# A nanobody against the phosphocarrier protein HPr

Target, phosphocarrier protein HPr: MYEKTVVVKNKTGLHARPAAMFVQTANKFKSEIFIEKEGKKVNAKSIMGVMSLAVSQGTTITISAQGEDEKDAVEALVELVESKFGEE

Starting nanobody: EVQLVESGGGVVQPGGSLRLSCAASGFTLGNLPMYWYRQAAGIERELIAAIYISGKTHYVDSVKGRFTISRDNSENTMYLQMNSLRAEDTGLYYCARFDFEESGGDVRIYDIWGQGTLVTVSS

This is the structural model for those sequences.
């Protein structure tokens, strides 16, 4: 298992477009992937799950993965968060 | 309208090289993830390379060290440099970008694809 913690800094947080981009990226990997906010852990490959977290700007999240590509999966998702999903 | 047009495919001998291009229109390349896929006969499309917003790249094991994804944001074009080609690399190569639809509170995620460019590796 591999995990990292990152702060969401884009203005919309994990709203529709950033959430969709996050989920699509997660689905490119074979590992099981989870996103956690304030003790609530959901499947990162589920658009409904990710949006249910209501992640806003300034929120700290933990991204974790387990599988053959776990490190690549977590690093790709952290990259999206740190690049602010191409947003402000 | 969003479009992706692949080019640069052809016939090449094993060990040879090809450079594929993916010309994008209707959106700005570089502010979302972009992908290369390939499809061999009788096999599902498989992801082979990705380039993310920062320019960070990822490759599947079968192409690591042989293929390089890159982009030129000023030309709105993504590339796949393919070296040390093998017969198993034969297939139809597609570029793809992220897209989504939002309707009635539901979000549907999908890719937009080009038409593909054929790569044949044979002696």
């Amino acid at each position: 298992m591999y995990e990292k913690t990152v702060v969401v800094k884009n203005k919309t947080g994990l709203h529709a477009r950033p959430a969709a981009m996050f989920v699509q990226t997660a689905n490119k990997f074979k590992s099981e992937i989870f996103i956690e906010k304030e003790g609530k852990k959901v499947n990162a490959k589920s658009i409904m799950g990710v949006m249910s977290l209501a992640v806003s700007q300034g929120t700290t999240i933990t991204i974790s993965a387990q599988g053959e590509d776990e490190k690549d999966a977590v690093e790709a998702l952290v990259e999206l968060v740190e690049s602010k999903f191409g947003e402000e | 309208e969003v479009q992706l047009v692949e080019s640069g495919g052809g016939v090449v001998q094993p060990g040879g090289s090809l450079r594929l291009s993916c010309a994008a229109s209707g959106f700005t390349l570089g502010n979302l993830p972009m992908y290369w896929y390939r499809q061999a006969a009788g096999i599902e499309r498989e992801l082979i390379a990705a380039i993310y917003i920062s320019g960070k790249t990822h490759y599947v094991d079968s192409v690591k060290g042989r293929f390089t994804i890159s982009r030129d944001n000023s030309e709105n074009t993504m590339y796949l440099q393919m070296n040390s080609l093998r017969a198993e690399d034969t297939g139809l190569y597609y570029c793809a970008r992220f897209d989504f639809e939002e309707s009635g509170g539901d979000v549907r995620i999908y890719d937009i694809w080009g038409q593909g460019t054929l790569v044949t590796v044979s002696s």

All structures and effects on binding described here are computed, not measured.

## Nonpolar contacts of the three loops

The first round makes the change p.Pro33Arg in CDR1 (numbering is sequential along each chain). In the starting design, which serves as the template, the proline rests against HPr's Met21 and Leu80. Introducing arginine sharply lowers predicted affinity, and no reliable bound pose emerges. A long, charged side chain probably suits this nonpolar patch poorly.

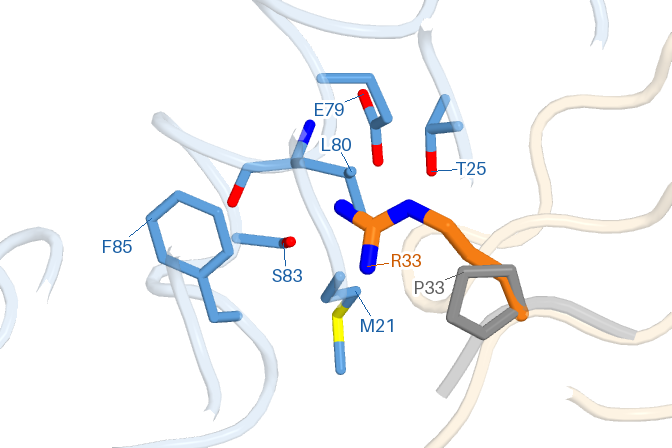
The p.Pro33Arg variant laid onto the template's pose, with the old side chain gray, the new one orange and HPr residues, including Met21 and Leu80, blue. Throughout, dashed lines are the polar contacts of just the one model drawn; the text goes by what most predictions agree on, which may be fewer bonds.

In CDR3, p.Phe98Leu replaces a ring that lies against HPr's Ala20, Met21 and Gln24. The computed effect on binding is unfavorable. Leucine keeps those partners, but the binder's Val107 loses HPr's Met51, suggesting that the change disturbs the loop farther along.

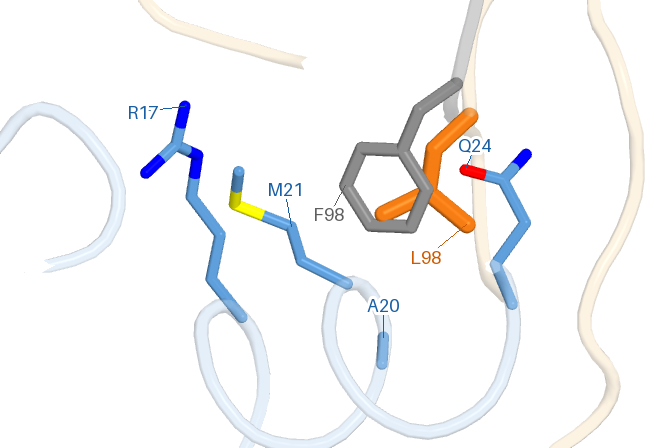
The p.Phe98Leu change beside HPr's Ala20, Met21 and Gln24.

In CDR2, p.Ile53Val shortens a side chain that meets HPr's Ser83 and Phe85. It is a large setback for predicted binding. The variant cannot be placed on HPr with confidence; valine may be too short to fill the site.

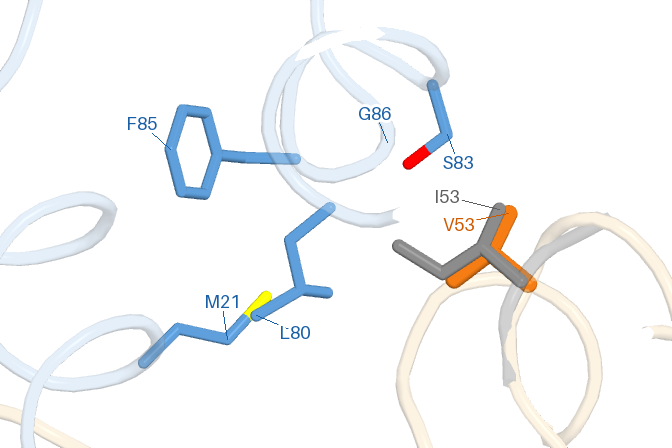
The p.Ile53Val variant laid onto the template's pose, near HPr's Ser83 and Phe85.

## Acidic residues of CDR3

The change p.Glu102Leu removes a glutamate that only grazes HPr's Ala16. Modelled affinity falls steeply relative to the template, and no dependable complex is found. So faint a contact does not explain the loss.

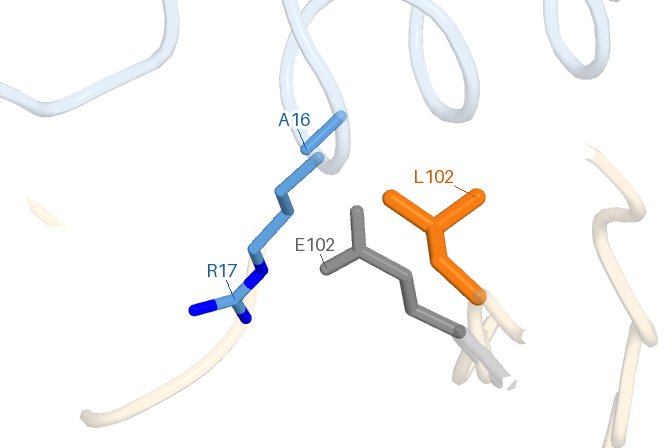
The p.Glu102Leu change near HPr's Ala16 and Arg17.

Next, p.Asp111Leu replaces an aspartate that hydrogen-bonds to HPr's Gln24 and forms a salt bridge with its Lys28. The variant is predicted to be a much weaker binder, with no well-defined pose. Leucine's side chain can make neither interaction, and probably leaves the lysine's charge uncompensated at the interface.

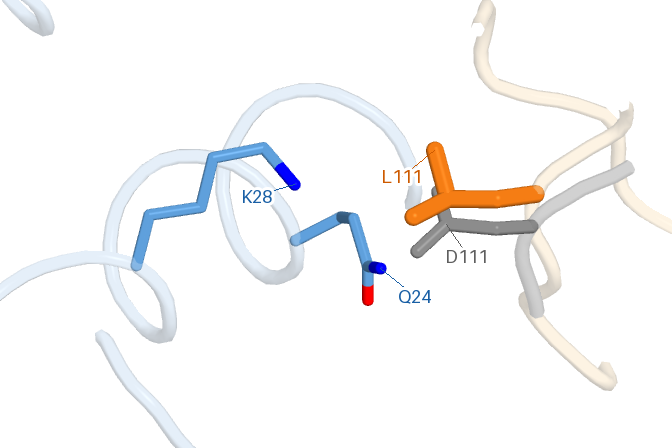
The p.Asp111Leu change with HPr's Gln24 and Lys28.

## Packing at binder positions 98 and 53

With p.Phe98Arg, a positive charge replaces the ring lying on HPr's Ala20, Met21 and Gln24. Against the template, predicted binding is far worse. No convincing pose results, plausibly because arginine is costly to bury against a largely nonpolar stretch of helix.

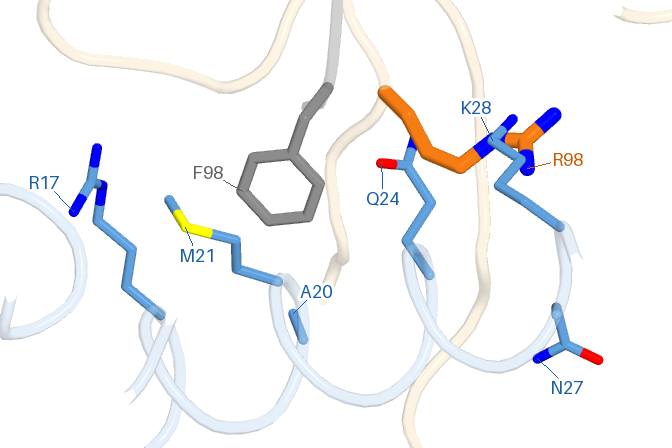
The p.Phe98Arg variant laid onto the template's pose, near HPr's Ala20, Met21 and Gln24.

The change p.Ile53Trp enlarges the residue facing HPr's Ser83 and Phe85. Introducing it greatly lowers computed affinity and leaves the binder's placement uncertain. Taken with the valine result, this suggests a site with narrow limits on size, where hydrophobicity alone is not enough.

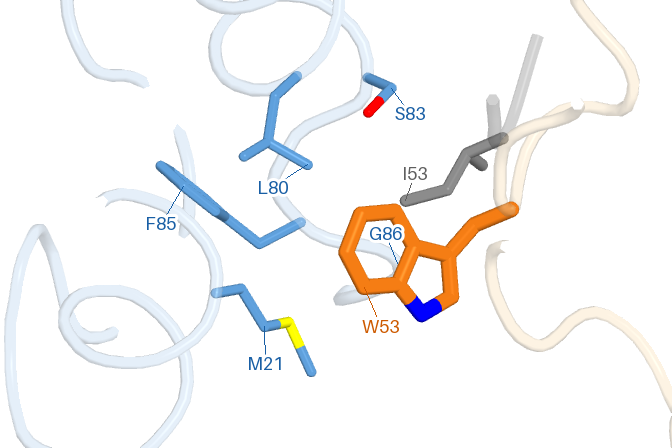
The p.Ile53Trp change near HPr's Leu80, Ser83 and Phe85.

The next round, p.Phe98Pro, again replaces the ring that contacts HPr's Ala20, Met21 and Gln24. Its predicted effect on binding is favorable, and the variant becomes the template. Proline touches only Gln24, but the backbones of the binder's Asp99 and Tyr110 now hydrogen-bond to that glutamine, while the binder's Tyr35 gives up its bond to it. The binder's Tyr52 also gains contact with HPr's Glu79. Proline restricts backbone rotation and may hold CDR3 in a shape that presents these bonding groups, as leucine and arginine would not.

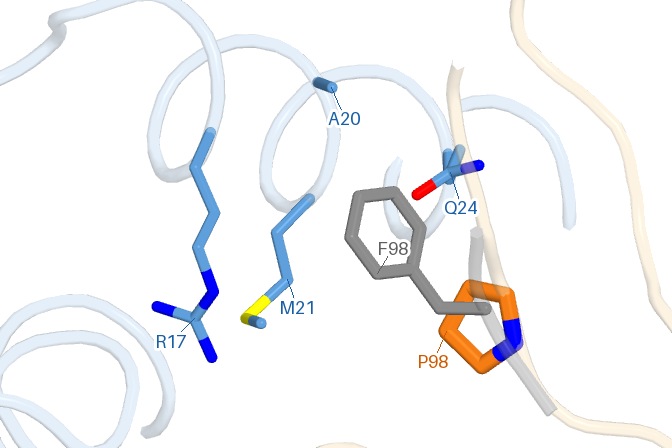
The p.Phe98Pro change beside HPr's Ala20, Met21 and Gln24.

## Around HPr's Gln24 and Phe85

In the new template, p.Tyr110Ser alters a residue whose backbone bonds to HPr's Gln24. It is a major setback for modelled binding. That bond survives, and the binder's Leu32 gains contact with HPr's Met21. However, the binder's Asp99 loses its bond to Gln24, and HPr's Glu79 loses both the packing of Tyr52 and the backbone bond from Ser54 in CDR2. The tyrosine ring may support the binder's own shape.

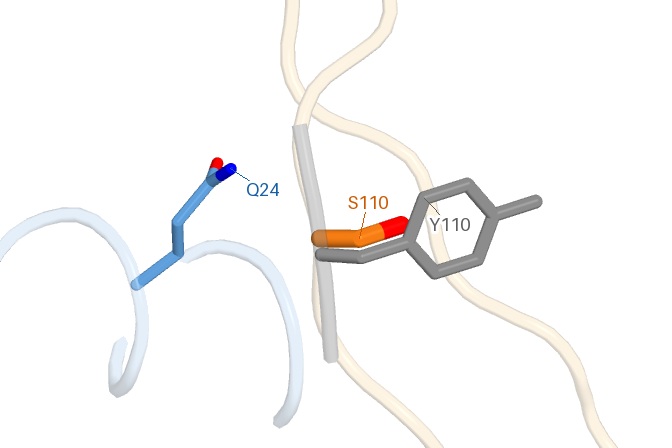
The p.Tyr110Ser change with HPr's Gln24.

The change p.Tyr110Thr puts a branched side chain at the same backbone contact with HPr's Gln24. Computed affinity drops far below the template's. Again the local bond persists while others go: the binder's Pro33, Tyr52 and Asp99 lose HPr's Leu80, Glu79 and Gln24, respectively. Threonine apparently cannot supply the ring's support either.

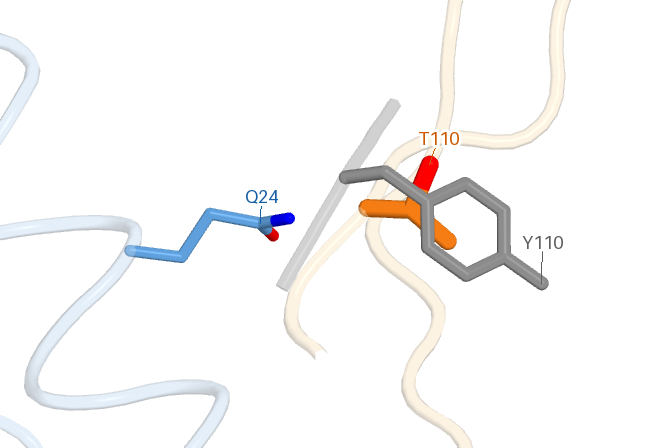
The p.Tyr110Thr change with HPr's Gln24.

Back in CDR2, p.Ile53Met replaces an isoleucine that now touches HPr's Ser83, Phe85 and Gly86. The variant is expected to bind more weakly. Methionine keeps Ser83 and Phe85, leaves Gly86, and reaches HPr's Met21 and Leu80. The wider reach may not repay the cost of ordering a flexible, unbranched chain.

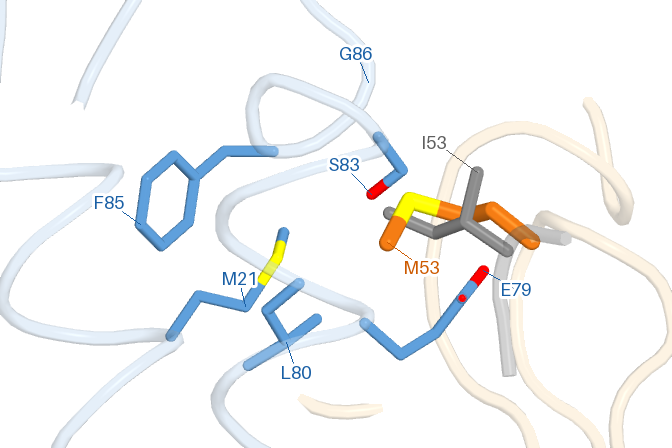
The p.Ile53Met change among HPr's Met21, Leu80, Ser83 and Phe85.

The change p.Asp99Thr alters the other CDR3 residue whose backbone bonds to HPr's Gln24. The prediction is far worse than for the template. Threonine retains the bond, but the binder's Ser54 loses its backbone bond to HPr's Glu79. This distant loss hints at a shift in how the binder sits; the local contacts offer no explanation.

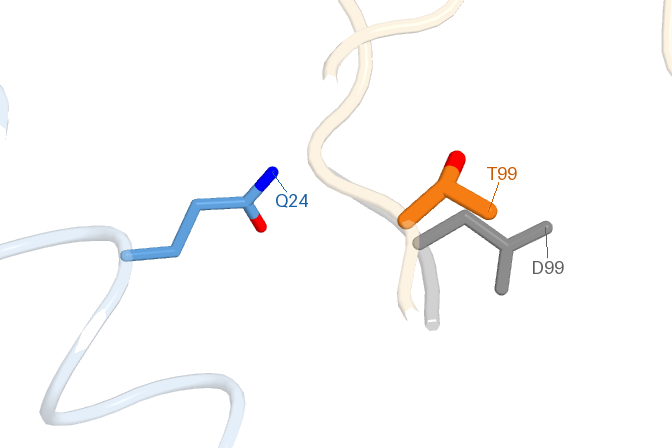
The p.Asp99Thr change with HPr's Gln24.

## The flanks of the interface

In CDR2, p.His58Tyr exchanges a ring that rests on HPr's Phe29 and Asp72. Introducing tyrosine raises predicted affinity, and the change joins Pro98 in the template. The partners stay the same, so the contacts alone do not account for the gain. The larger ring may simply cover Phe29 better.

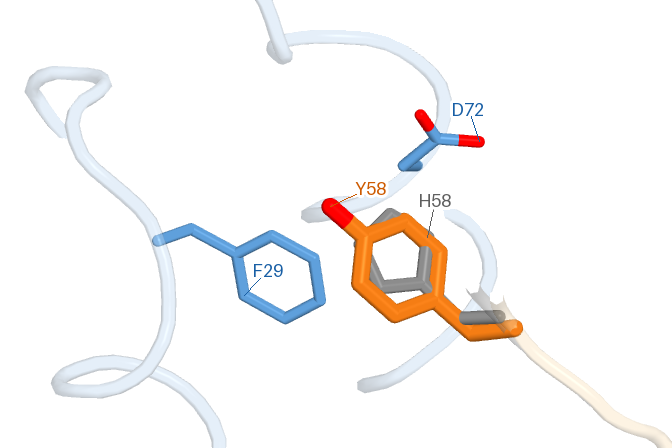
The p.His58Tyr change against HPr's Phe29 and Asp72.

In CDR3, p.Val107Tyr replaces a small side chain nestled against HPr's Ile47 and Met51. The modelled effect on binding is unfavorable. Tyrosine keeps both partners and adds HPr's Ala16, but its bulk and hydroxyl may fit this greasy patch less well than valine does.

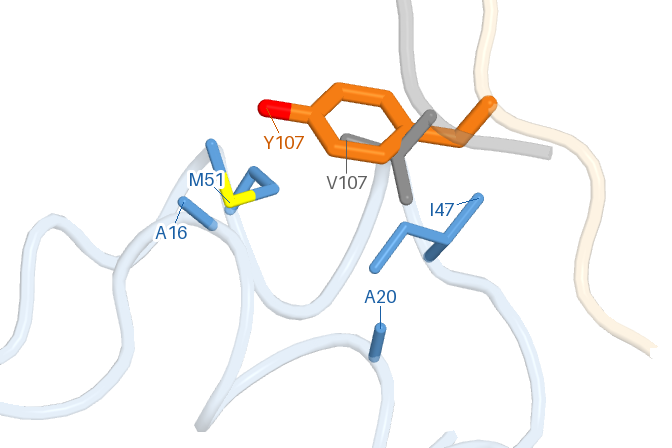
The p.Val107Tyr change near HPr's Ala16, Ile47 and Met51.

## The backbone contacts of CDR3

The change p.Asp99Glu keeps the charge but lengthens a residue whose backbone bonds to HPr's Gln24. It is a severe setback for predicted binding. Glutamate makes no lasting contact with the target, and the binder's Pro33 and Tyr52 lose HPr's Met21 and Glu79, respectively. Since threonine also fares badly, the loop probably depends on aspartate's particular geometry.

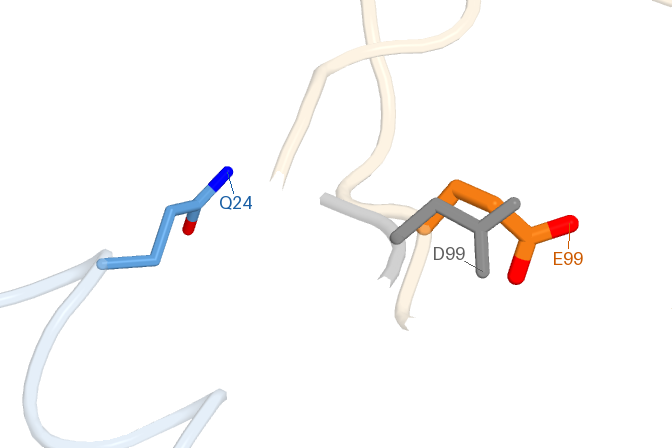
The p.Asp99Glu change with HPr's Gln24.

With p.Tyr110Val, a nonpolar side chain replaces the tyrosine whose backbone bonds to HPr's Gln24. Computed affinity declines sharply, and no trustworthy pose remains. Serine, threonine and valine all lack a large ring, which suggests that size or aromatic character matters here more than polarity.

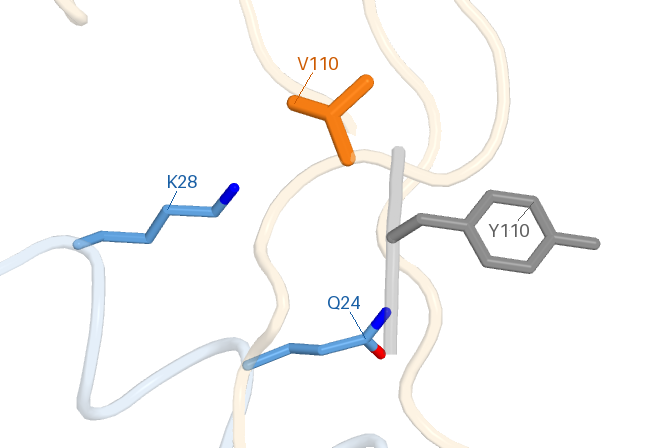
The p.Tyr110Val variant laid onto the template's pose, near HPr's Gln24 and Lys28.

## CDR2 along the Glu79 helix

The change p.Ser54Leu replaces a serine that hydrogen-bonds to HPr's Glu79. The variant is predicted to be a stronger binder and becomes the template. Leucine lies against HPr's Glu79, Glu82 and Ser83, and the backbones of the binder's Leu54, Gly55 and Lys56 all bond to Glu79. Lys56 also meets HPr's Glu75, while the binder's Tyr52 leaves Glu79. Leucine probably packs against the glutamates' methylene groups and settles the loop where its backbone can engage the carboxylate.

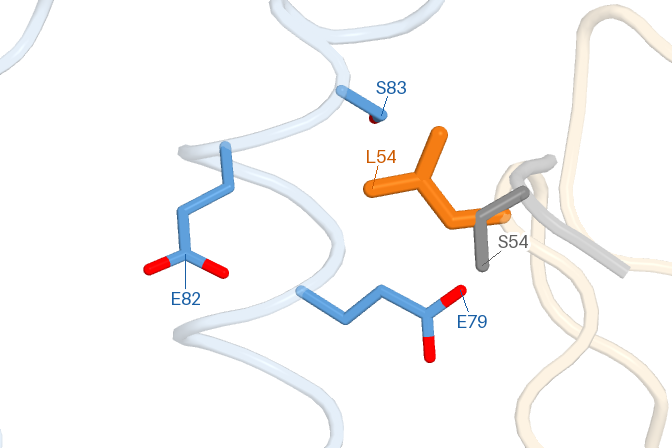
The p.Ser54Leu change against HPr's Glu79, Glu82 and Ser83.

Beside it, p.Ile53Leu moves the branch point of the side chain touching HPr's Ser83 and Phe85. Predicted binding is about equal to that of the template, which keeps isoleucine. Leucine holds the same partners, and the binder's Tyr52 regains HPr's Glu79. A branched aliphatic chain of this size seems to be what the site accepts.

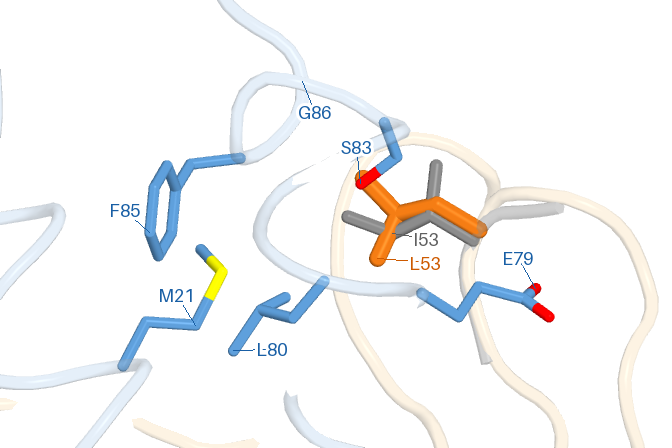
The p.Ile53Leu change near HPr's Glu79, Ser83 and Phe85.

## The whole interface

The best design carries p.Ser54Leu, p.His58Tyr and p.Phe98Pro. It is predicted to bind far better than the starting nanobody, and its interface is modelled with confidence.

Final sequence: EVQLVESGGGVVQPGGSLRLSCAASGFTLGNLPMYWYRQAAGIERELIAAIYILGKTYYVDSVKGRFTISRDNSENTMYLQMNSLRAEDTGLYYCARPDFEESGGDVRIYDIWGQGTLVTVSS

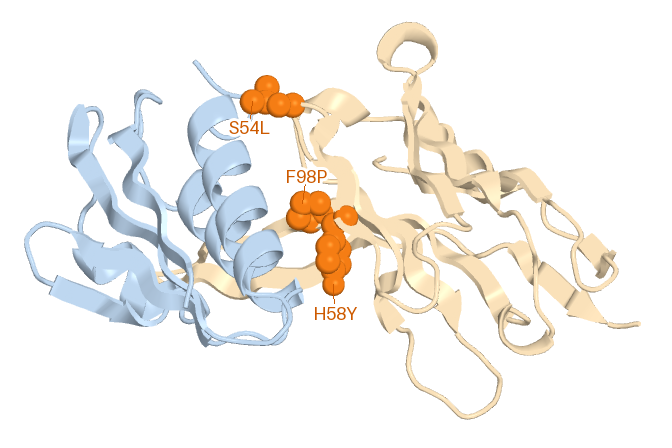
The final complex, with HPr pale blue, the binder pale orange and the side chains that differ from the start as orange spheres.

The predictions favor a binder that offers backbone hydrogen bonds to HPr's Gln24 and Glu79, apparently helped by proline at binder position 98 and leucine at 54. They also favor an acidic residue at 111 to pair with HPr's Lys28, which the binder's Tyr35 and Tyr37 contact as well. A further salt bridge joins the binder's Lys56 to HPr's Glu75.

Around these polar anchors, the preferred packing is closely sized: compact Pro33 on HPr's Met21 and Leu80, isoleucine or leucine at 53 on its Ser83 and Phe85, tyrosine at 58 on its Phe29 and Asp72, and valine at 107 on its Ile47 and Met51. The binder's Phe100 and Ile109 cover the helix around HPr's Ala20, though no round tests them.

The predictions argue against arginine at 33 or 98, a smaller, bulkier or unbranched residue at 53, and tyrosine at 107. They also favor keeping the binder's Asp99, Glu102 and Tyr110, whose side chains have little contact with HPr but may maintain the shape of CDR3.